The nanobody covered a largely helical surface of the pyocin activator protein PrtN from Rhodobacterales. This surface combined aliphatic and aromatic side chains with scattered polar and charged ones, and included a short stretch of loop.

Target sequence, possibly a single domain of the protein: MDTTELLLKHYGFRPYIPLAEAGSLWGHTEKTMKDKIDSGEIRLPYFTSDGKQKSVKLVRVANIATILDQRSAEADREFAKLWS

Starting nanobody sequence: QVQLQESGGGLVQAGGSLRLSCAASGRDLLLYTIGWFRQAPGKEREFVAAILWLLDRTKYVDSVKGRFTISRDNSKNTVYLEMNSLKPEDTAVYYCGAAGLLADNPGSPDNYKYWGQGTQVTVSS

Computed backbone of the complex, before any changes:
């Protein structure tokens, strides 16, 4: 089962989730997530369903999975260095 | 909400072994990093080991590498810290904490939102 499937199962098979909910994976509030995404620190695009700034901000679960896989690949390189 | 409970602490002679448990309730640990930290009297809480539950990735502070092993048991929603070749300087209260799986720096206690109450480990010479 790949990362996207695991996350989708956890999120009740919703392909999009609120930014506030995704933020818990980093330990961030919605505001902190928004600030870090807007600055480019976190590469997790968000959108609103109706384009209005007061509407719920949504992110794709598949994009969260990509971030985790990239973090995991970086950790594998660090691990290989330690055992060389 | 995740509630964490440590157990397995006690008094042991130098060179001995202990296995600590961190049992979680309220939520499974799938999307968490679980860290073990320790605090000796008069000192700051320091990083010992962490495990990223989803990917079974581990990290250790250099002073415990080769002596301590962190592991998980999926069926019991529990993380273990197996401590071998214990030294008097390992004496501390040991805490487990939970952080989001994508939080930066698993070695920083500031990234951990949930904590157990601690279990005392005392290593006599």
């Amino acid at each position: 089962m790949d990362t996207t499937e695991l996350l989708l199962k956890h999120y009740g098979f919703r392909p999009y989730i609120p930014l506030a909910e995704a933020g818990s994976l980093w330990g961030h509030t919605e505001k902190t997530m928004k600030d870090k995404i807007d600055s480019g620190e976190i590469r997790l695009p968000y959108f609103t369903s109706d384009g209005k700034q007061k509407s719920v901000k949504l992110v794709r679960v598949a994009n969260i999975a990509t971030i985790l896989d990239q973090r995991s690949a970086e950790a594998d390189r660090e691990f290989a260095k330690l055992w060389s | 909400q995740v509630q964490l409970q440590e157990s397995g602490g006690g008094l042991v002679q130098a060179g001995g072994s202990l296995r600590l448990s961190c049992a979680a309730s309220g939520r499974d640990l799938l999307l968490y990093t679980i860290g073990w930290f320790r605090q000796a009297p008069g000192k700051e809480r320091e990083f010992v080991a962490a495990i990223l539950w989803l990917l079974d990735r581990t990290k250790y502070v250099d002073s415990v590498k080769g002596r301590f092993t962190i592991s998980r048991d999926n069926s019991k929603n529990t993380v273990y810290l197996e401590m071998n070749s214990l030294k008097p300087e390992d004496t501390a209260v040991y805490y487990c904490g939970a952080a989001g799986l994508l939080a930066d720096n698993p070695g920083s206690p500031d990234n951990y939102k949930y904590w157990g109450q601690g279990t005392q480990v005392t290593v006599s010479s």

Residues were numbered sequentially along each chain, not by an antibody scheme. All structures were computed rather than measured, so every effect on binding should be read as a prediction. Each variant was made from, and compared with, the best design up to that point, called the parent sequence.

## Variant 1: R57K and G100H

The substitutions were R57K in CDR2 and G100H in CDR3. The starting nanobody could not be placed reliably on the target, so neither original residue had defined contacts. Computed binding went up, and the variant became the parent sequence. K57 formed a salt bridge with target D76 and a hydrogen bond to S72. H100 hydrogen-bonded to the backbone of target S24 and lay against W26 and G27. These polar anchors probably helped to position both loops, although their contributions were not separated.

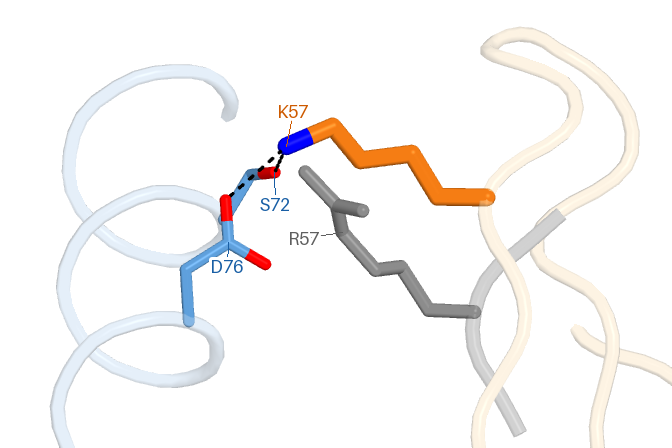
R57K beside target S72 and D76, with the old side chain gray, the new one orange and target residues blue. Here and below, any dashes link polar atoms that lie close in one sampled model; some don't hold up in repeat predictions, and the text doesn't count them.

## Variant 2: L55N, K57N and H100I

L55N replaced a leucine resting on target T3 and L68, while K57N and H100I replaced the residues bonded to D76 and S24. Computed binding went down sharply, and the parent sequence was kept. The variant had no dependable placement, plausibly because a hydrophobic contact, a charge pair and a hydrogen-bonding ring were removed together.

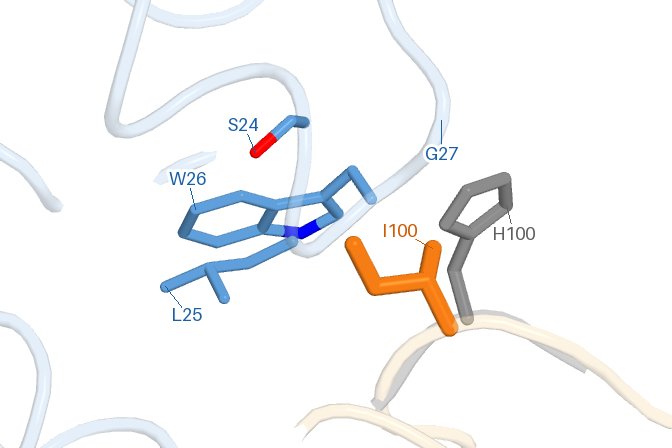
H100I near target S24, L25, W26 and G27, with the variant laid onto the earlier design's pose.

## Variant 3: L52Y

L52Y altered a CDR2 leucine that only grazed target L68. Computed binding stayed about level, and the substitution was not retained. The tyrosine merely brushed target A75, suggesting that the larger ring found little to engage. Small contact changes elsewhere brought no net benefit.

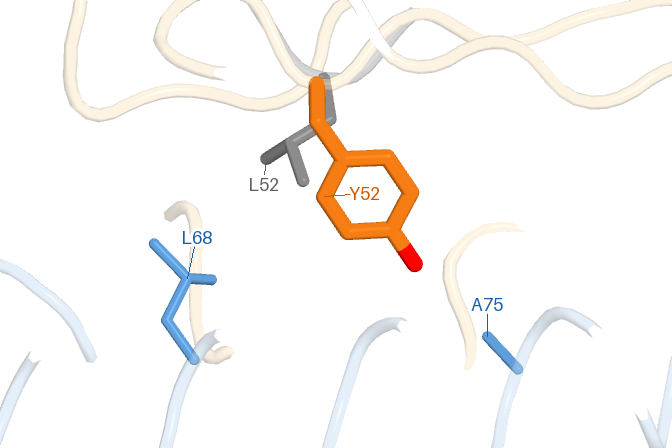
L52Y with target L68 and A75.

## Variant 4: K59M

In CDR2, K59M replaced a lysine lying against target F79. This time computed binding went up, and M59 was carried forward. Methionine kept the F79 contact, and nanobody framework residue V61 gained one with target W83. An uncharged, flexible side chain probably suited this aromatic patch better than one ending in a charge.

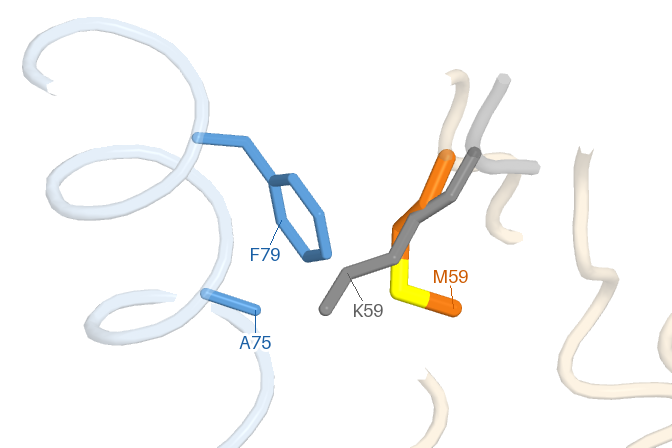
K59M with target A75 and F79.

## Variant 5: L101W

L101 in CDR3 touched target L68 and formed a backbone-to-backbone hydrogen bond with target L25. With L101W, computed binding went down steeply, leaving the parent sequence unchanged. No reliable binding arrangement emerged. The indole was probably too bulky for a position where the two backbones met closely.

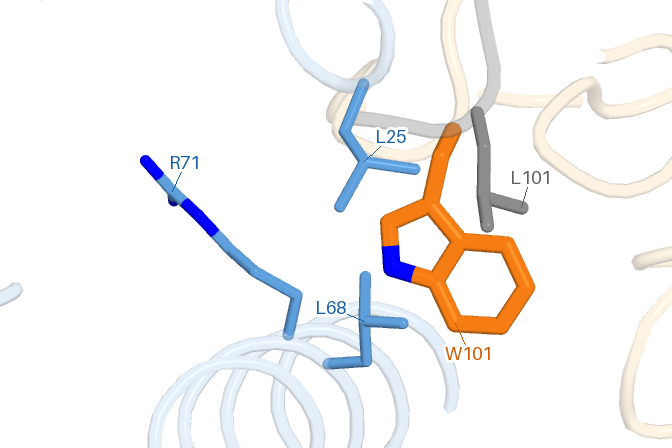
L101W with target L25, L68 and R71.

## Variant 6: L52M, L102M and N105G

L52M was combined with L102M and N105G in CDR3. L52 grazed target L68, and N105 had no stable contact. L102 rested on target L25, W26 and L68, and its backbone hydrogen-bonded to L25 and R71. Computed binding went up by a large margin, and all three substitutions entered the parent sequence. M102 preserved the leucine's interactions and extended its side-chain contacts to target I64, I67 and R71, while M52 and G105 added none. Fuller occupation of this hydrophobic pocket was a plausible contributor, but this variant alone could not assign credit.

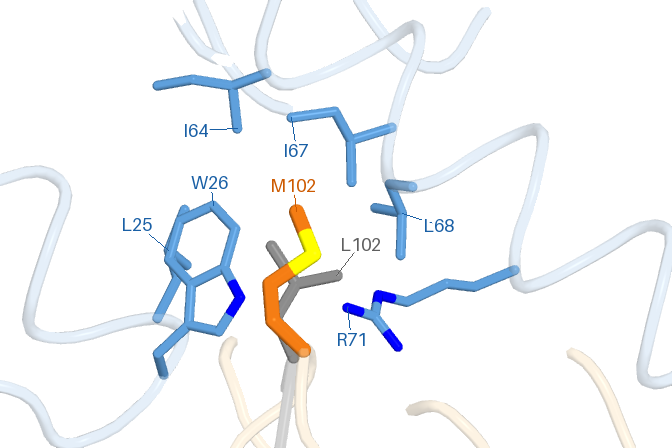
L102M among target L25, W26, I64, I67, L68 and R71.

## Variant 7: L31T, L55F and G107S

These substitutions changed L31 in CDR1, which touched target H10 and L25; L55, which touched T3 and L68; and G107 in CDR3, which skimmed F79. A large drop in computed binding followed, and none was kept. T31 retained its partners, F55 added target L6 and L7, and S107 made no lasting contact. Elsewhere, nanobody L30, F47 and K57 lost packing against H10, F79 and S72, respectively. The changes may have unsettled the wider interface, but no single one could be blamed.

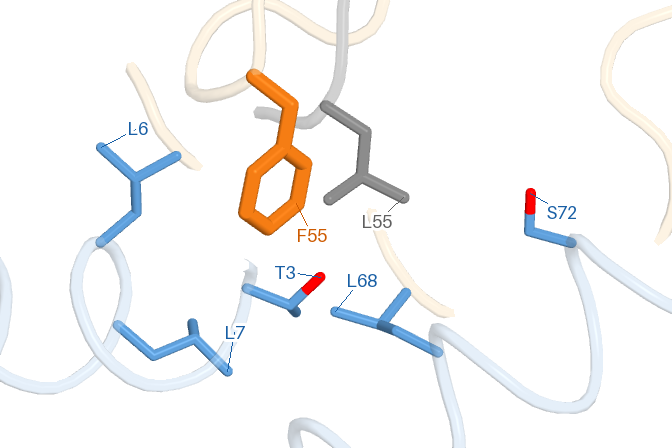
L55F with target T3, L6, L7, L68 and S72.

## Variant 8: M102L

M102L returned leucine to the position where methionine contacted target L25, W26, I64, I67, L68 and R71. Computed binding went down, so M102 stayed. Leucine kept the backbone hydrogen bonds but lost side-chain contact with I64 and R71, and a new bond from the nanobody A103 backbone to R71 did not compensate. This reversion isolated a benefit of methionine, whose longer, unbranched chain probably fitted the pocket better.

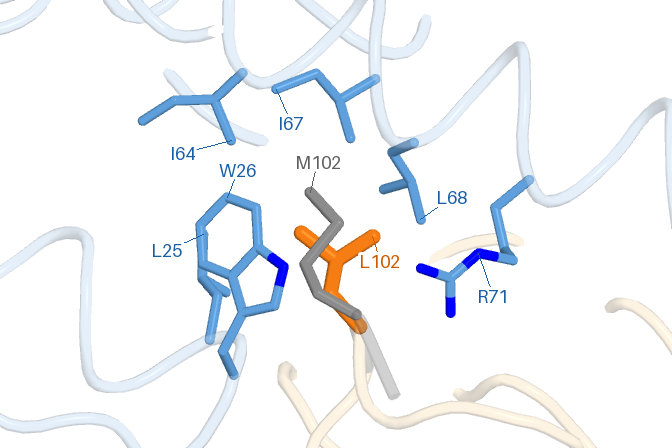
M102L among target L25, W26, I64, I67, L68 and R71.

## Variant 9: K57S

K57S shortened the residue that bonded to target S72 and D76. The substitution sent computed binding far down and was discarded. Serine held no stable contact, the nanobody shifted on the target, and its L30 lost contact with target H10. Lysine's reach and positive charge appeared to anchor CDR2.

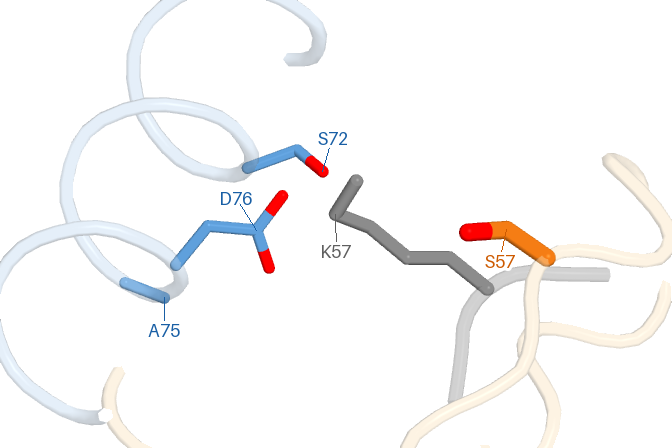
K57S with target S72, A75 and D76.

## Variant 10: D104P and P106I

In CDR3, D104P replaced an aspartate salt-bridged to target R71, and P106I replaced a proline lying on F79. Computed binding went up, making this the new parent sequence. P104 only brushed R71, whereas I106 maintained the F79 contact. Nanobody D28, M52 and L101 gained contacts with target H10, S72 and L25, respectively, while L30 loosened from H10. Moving the proline may have reshaped the loop enough to outweigh the lost salt bridge, though neither substitution was tested alone.

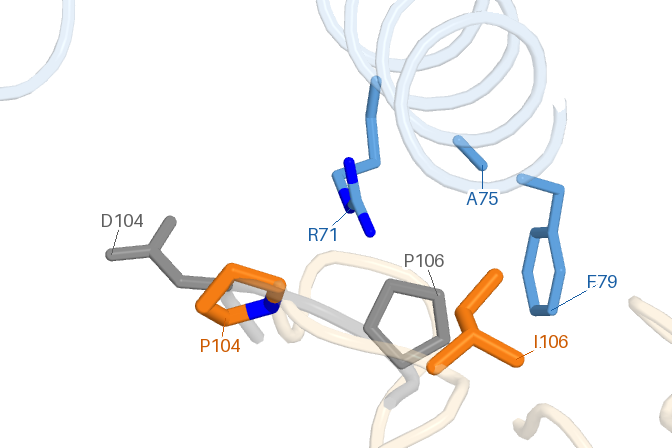
D104P and P106I with target R71, A75 and F79.

## Variant 11: H100Q, L101M and G105Q

All three substitutions lay in CDR3. H100 bonded to target S24 and touched W26 and G27, L101 engaged L25 and L68, and G105 skimmed R71 and E78. Together they brought computed binding down and were not adopted. M101 and Q105 reproduced the earlier contacts, while Q100 kept W26 and G27 but lost the hydrogen bond to S24. That loss was a possible cause, although effects of the other two could not be excluded.

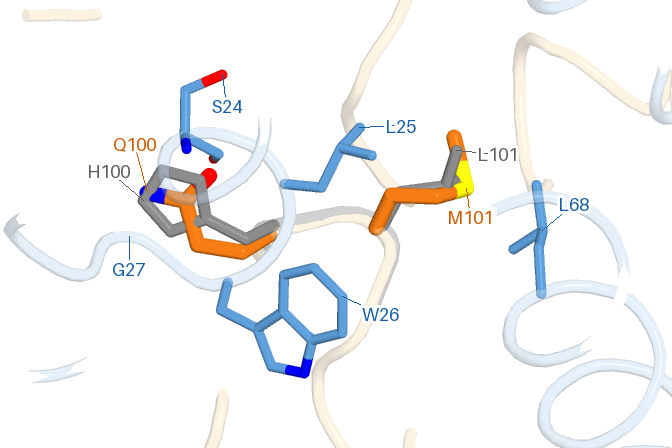
H100Q and L101M with target S24, L25, W26, G27 and L68.

## Variant 12: L101W

L101W was introduced into the newer parent sequence, where the leucine touched both target L25 and L68 and retained its backbone bond. Computed binding again went down sharply, and L101 was kept. The nanobody could no longer be positioned with confidence, consistent with too little room for tryptophan in either background.

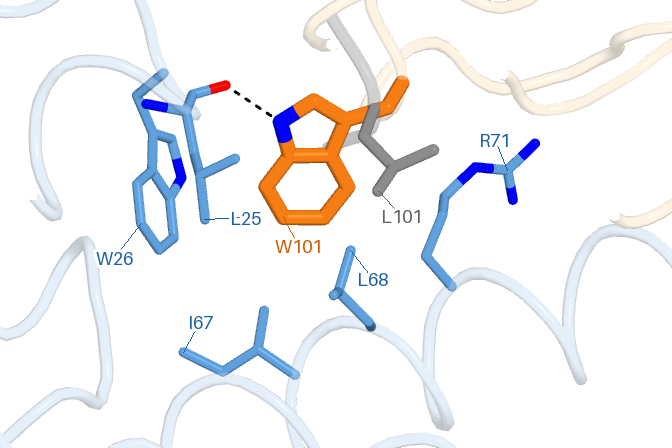
L101W with target L25, W26, I67, L68 and R71.

## Variant 13: K57S

K57S was also repeated, with the lysine still bonded to target S72 and D76. Computed binding went down heavily, and the parent sequence stood. Serine made only glancing contact with both residues, so a short hydroxyl side chain seemed unable to replace the charge pair.

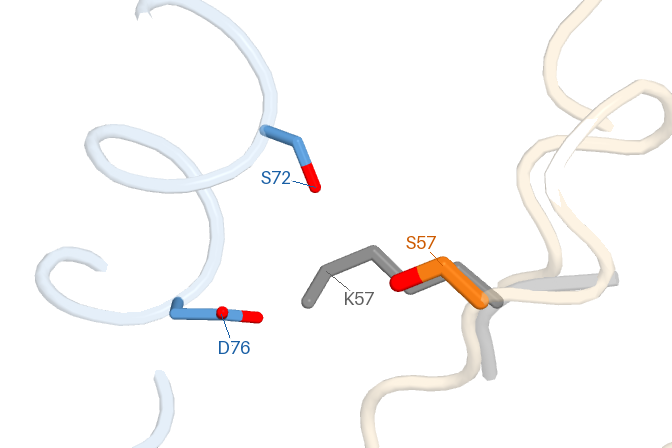
K57S with target S72 and D76.

## Variant 14: M52A and G105L

M52A trimmed a side chain resting on target S72, and G105L enlarged a residue lightly touching R71 and E78. The pair drove computed binding well down and was rejected. Neither new residue held a stable contact. Alanine was probably too short to reach S72, and leucine may have restricted a loop shape that glycine allowed, but these effects were not separated.

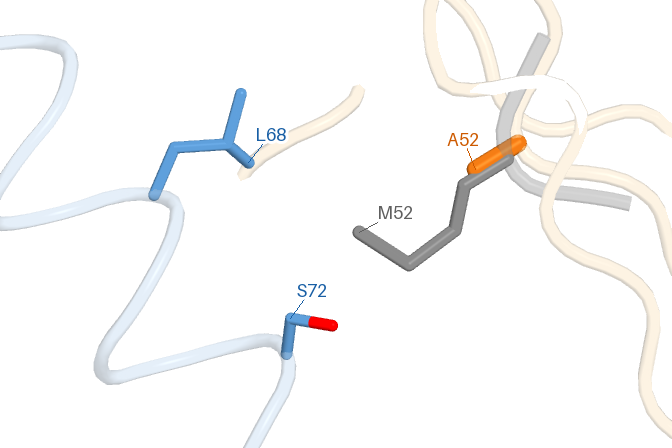
M52A with target L68 and S72.

## Variant 15: L30F, L55F and L101W

Aromatic residues replaced three leucines: L30 in CDR1, which grazed target H10; L55, on T3 and L68; and L101, on L25 and L68. Computed binding went down markedly, and the parent sequence was retained. No trustworthy placement was found. Because L101W alone had done the same, the result said little about either phenylalanine.

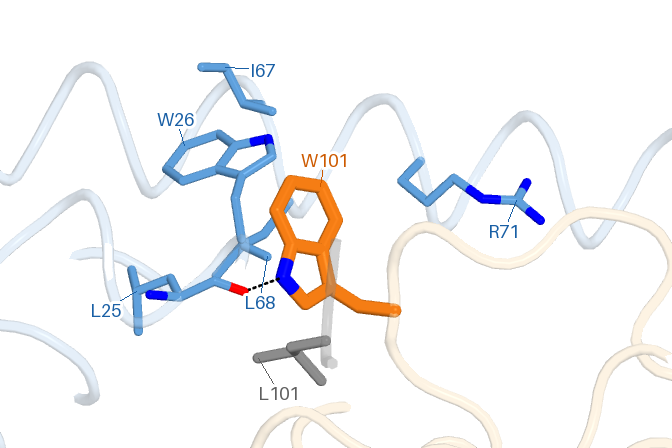
L101W with target L25, W26, I67, L68 and R71.

## Variant 16: M102F

M102F changed the methionine that, in this parent sequence, touched target L25, W26, I67 and L68. Computed binding went down, and methionine remained. Phenylalanine additionally reached I64 and R71, and nanobody I106 gained contact with R71, but nanobody L55 lost target T3. The added contacts did not explain the decline. Given the leucine result, the pocket may have favored a flexible chain over a branched or rigid one.

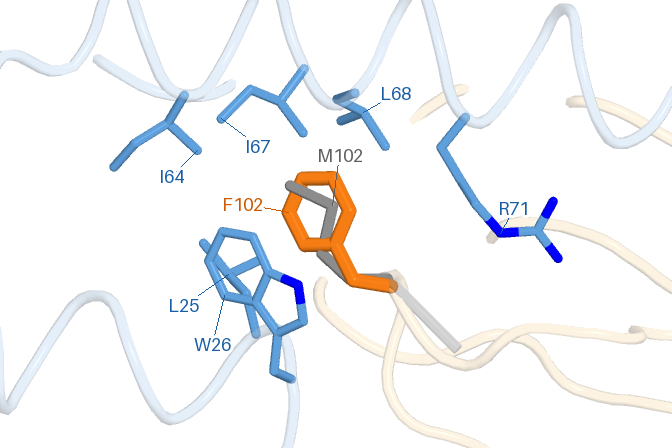
M102F among target L25, W26, I64, I67, L68 and R71.

## Variant 17: L54Y, P104N and G105T

L54Y replaced a CDR2 leucine lying on target L6 and L7. P104N and G105T changed residues that brushed R71 and, for G105, also E78. Computed binding went down substantially, and the variant was set aside. Y54 hydrogen-bonded to the L6 and L7 backbone and added contact with L68, while N104 and T105 remained peripheral. However, nanobody D28, M52 and L55 lost packing against target H10, S72 and T3, respectively. Either the larger ring or an altered CDR3 conformation could have displaced them.

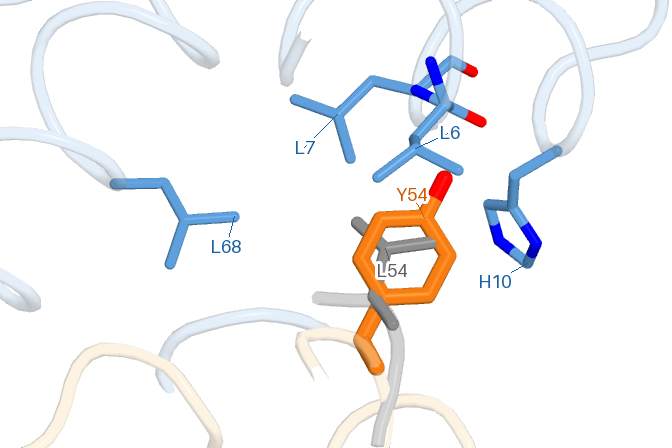
L54Y with target L6, L7, H10 and L68.

## The overall design and the target's preferences

Variant 10 was the best overall, carrying L52M, R57K, K59M, G100H, L102M, D104P, N105G and P106I. Its computed binding was far above that of the starting nanobody, and its interface was predicted with confidence.

Final nanobody sequence: QVQLQESGGGLVQAGGSLRLSCAASGRDLLLYTIGWFRQAPGKEREFVAAIMWLLDKTMYVDSVKGRFTISRDNSKNTVYLEMNSLKPEDTAVYYCGAAHLMAPGIGSPDNYKYWGQGTQVTVSS

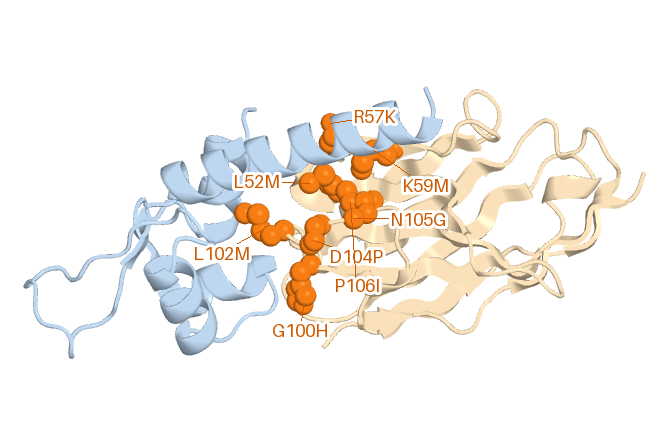
The final complex, with the target pale blue, the nanobody pale orange and side chains that differ from the start shown as orange spheres.

The predictions favored a hydrophobic center in CDR3, with L101 and M102 hydrogen-bonded through their backbones to target L25. Position 101 suited leucine over tryptophan, and position 102 suited methionine over leucine or phenylalanine in the pocket formed by target L25, W26, I67 and L68. They also favored a long, positive side chain at position 57, where lysine engaged target S72 and D76. H100 supplied a further hydrogen bond to S24, although its contribution was never isolated.

Around this center, the preferred design placed nonpolar F47, M59 and I106 on target F79, with methionine favored over lysine at 59. Nanobody L54 and L55 covered target T3, L6, L7 and L68, D28 and L31 met H10, M52 met S72, and V61 and D62 met W83. Every replacement of G105 accompanied lower computed binding, though always alongside other substitutions. The predictions argued most clearly against tryptophan at 101 and serine at 57, and gave no support to adding aromatic bulk simply to gain contacts.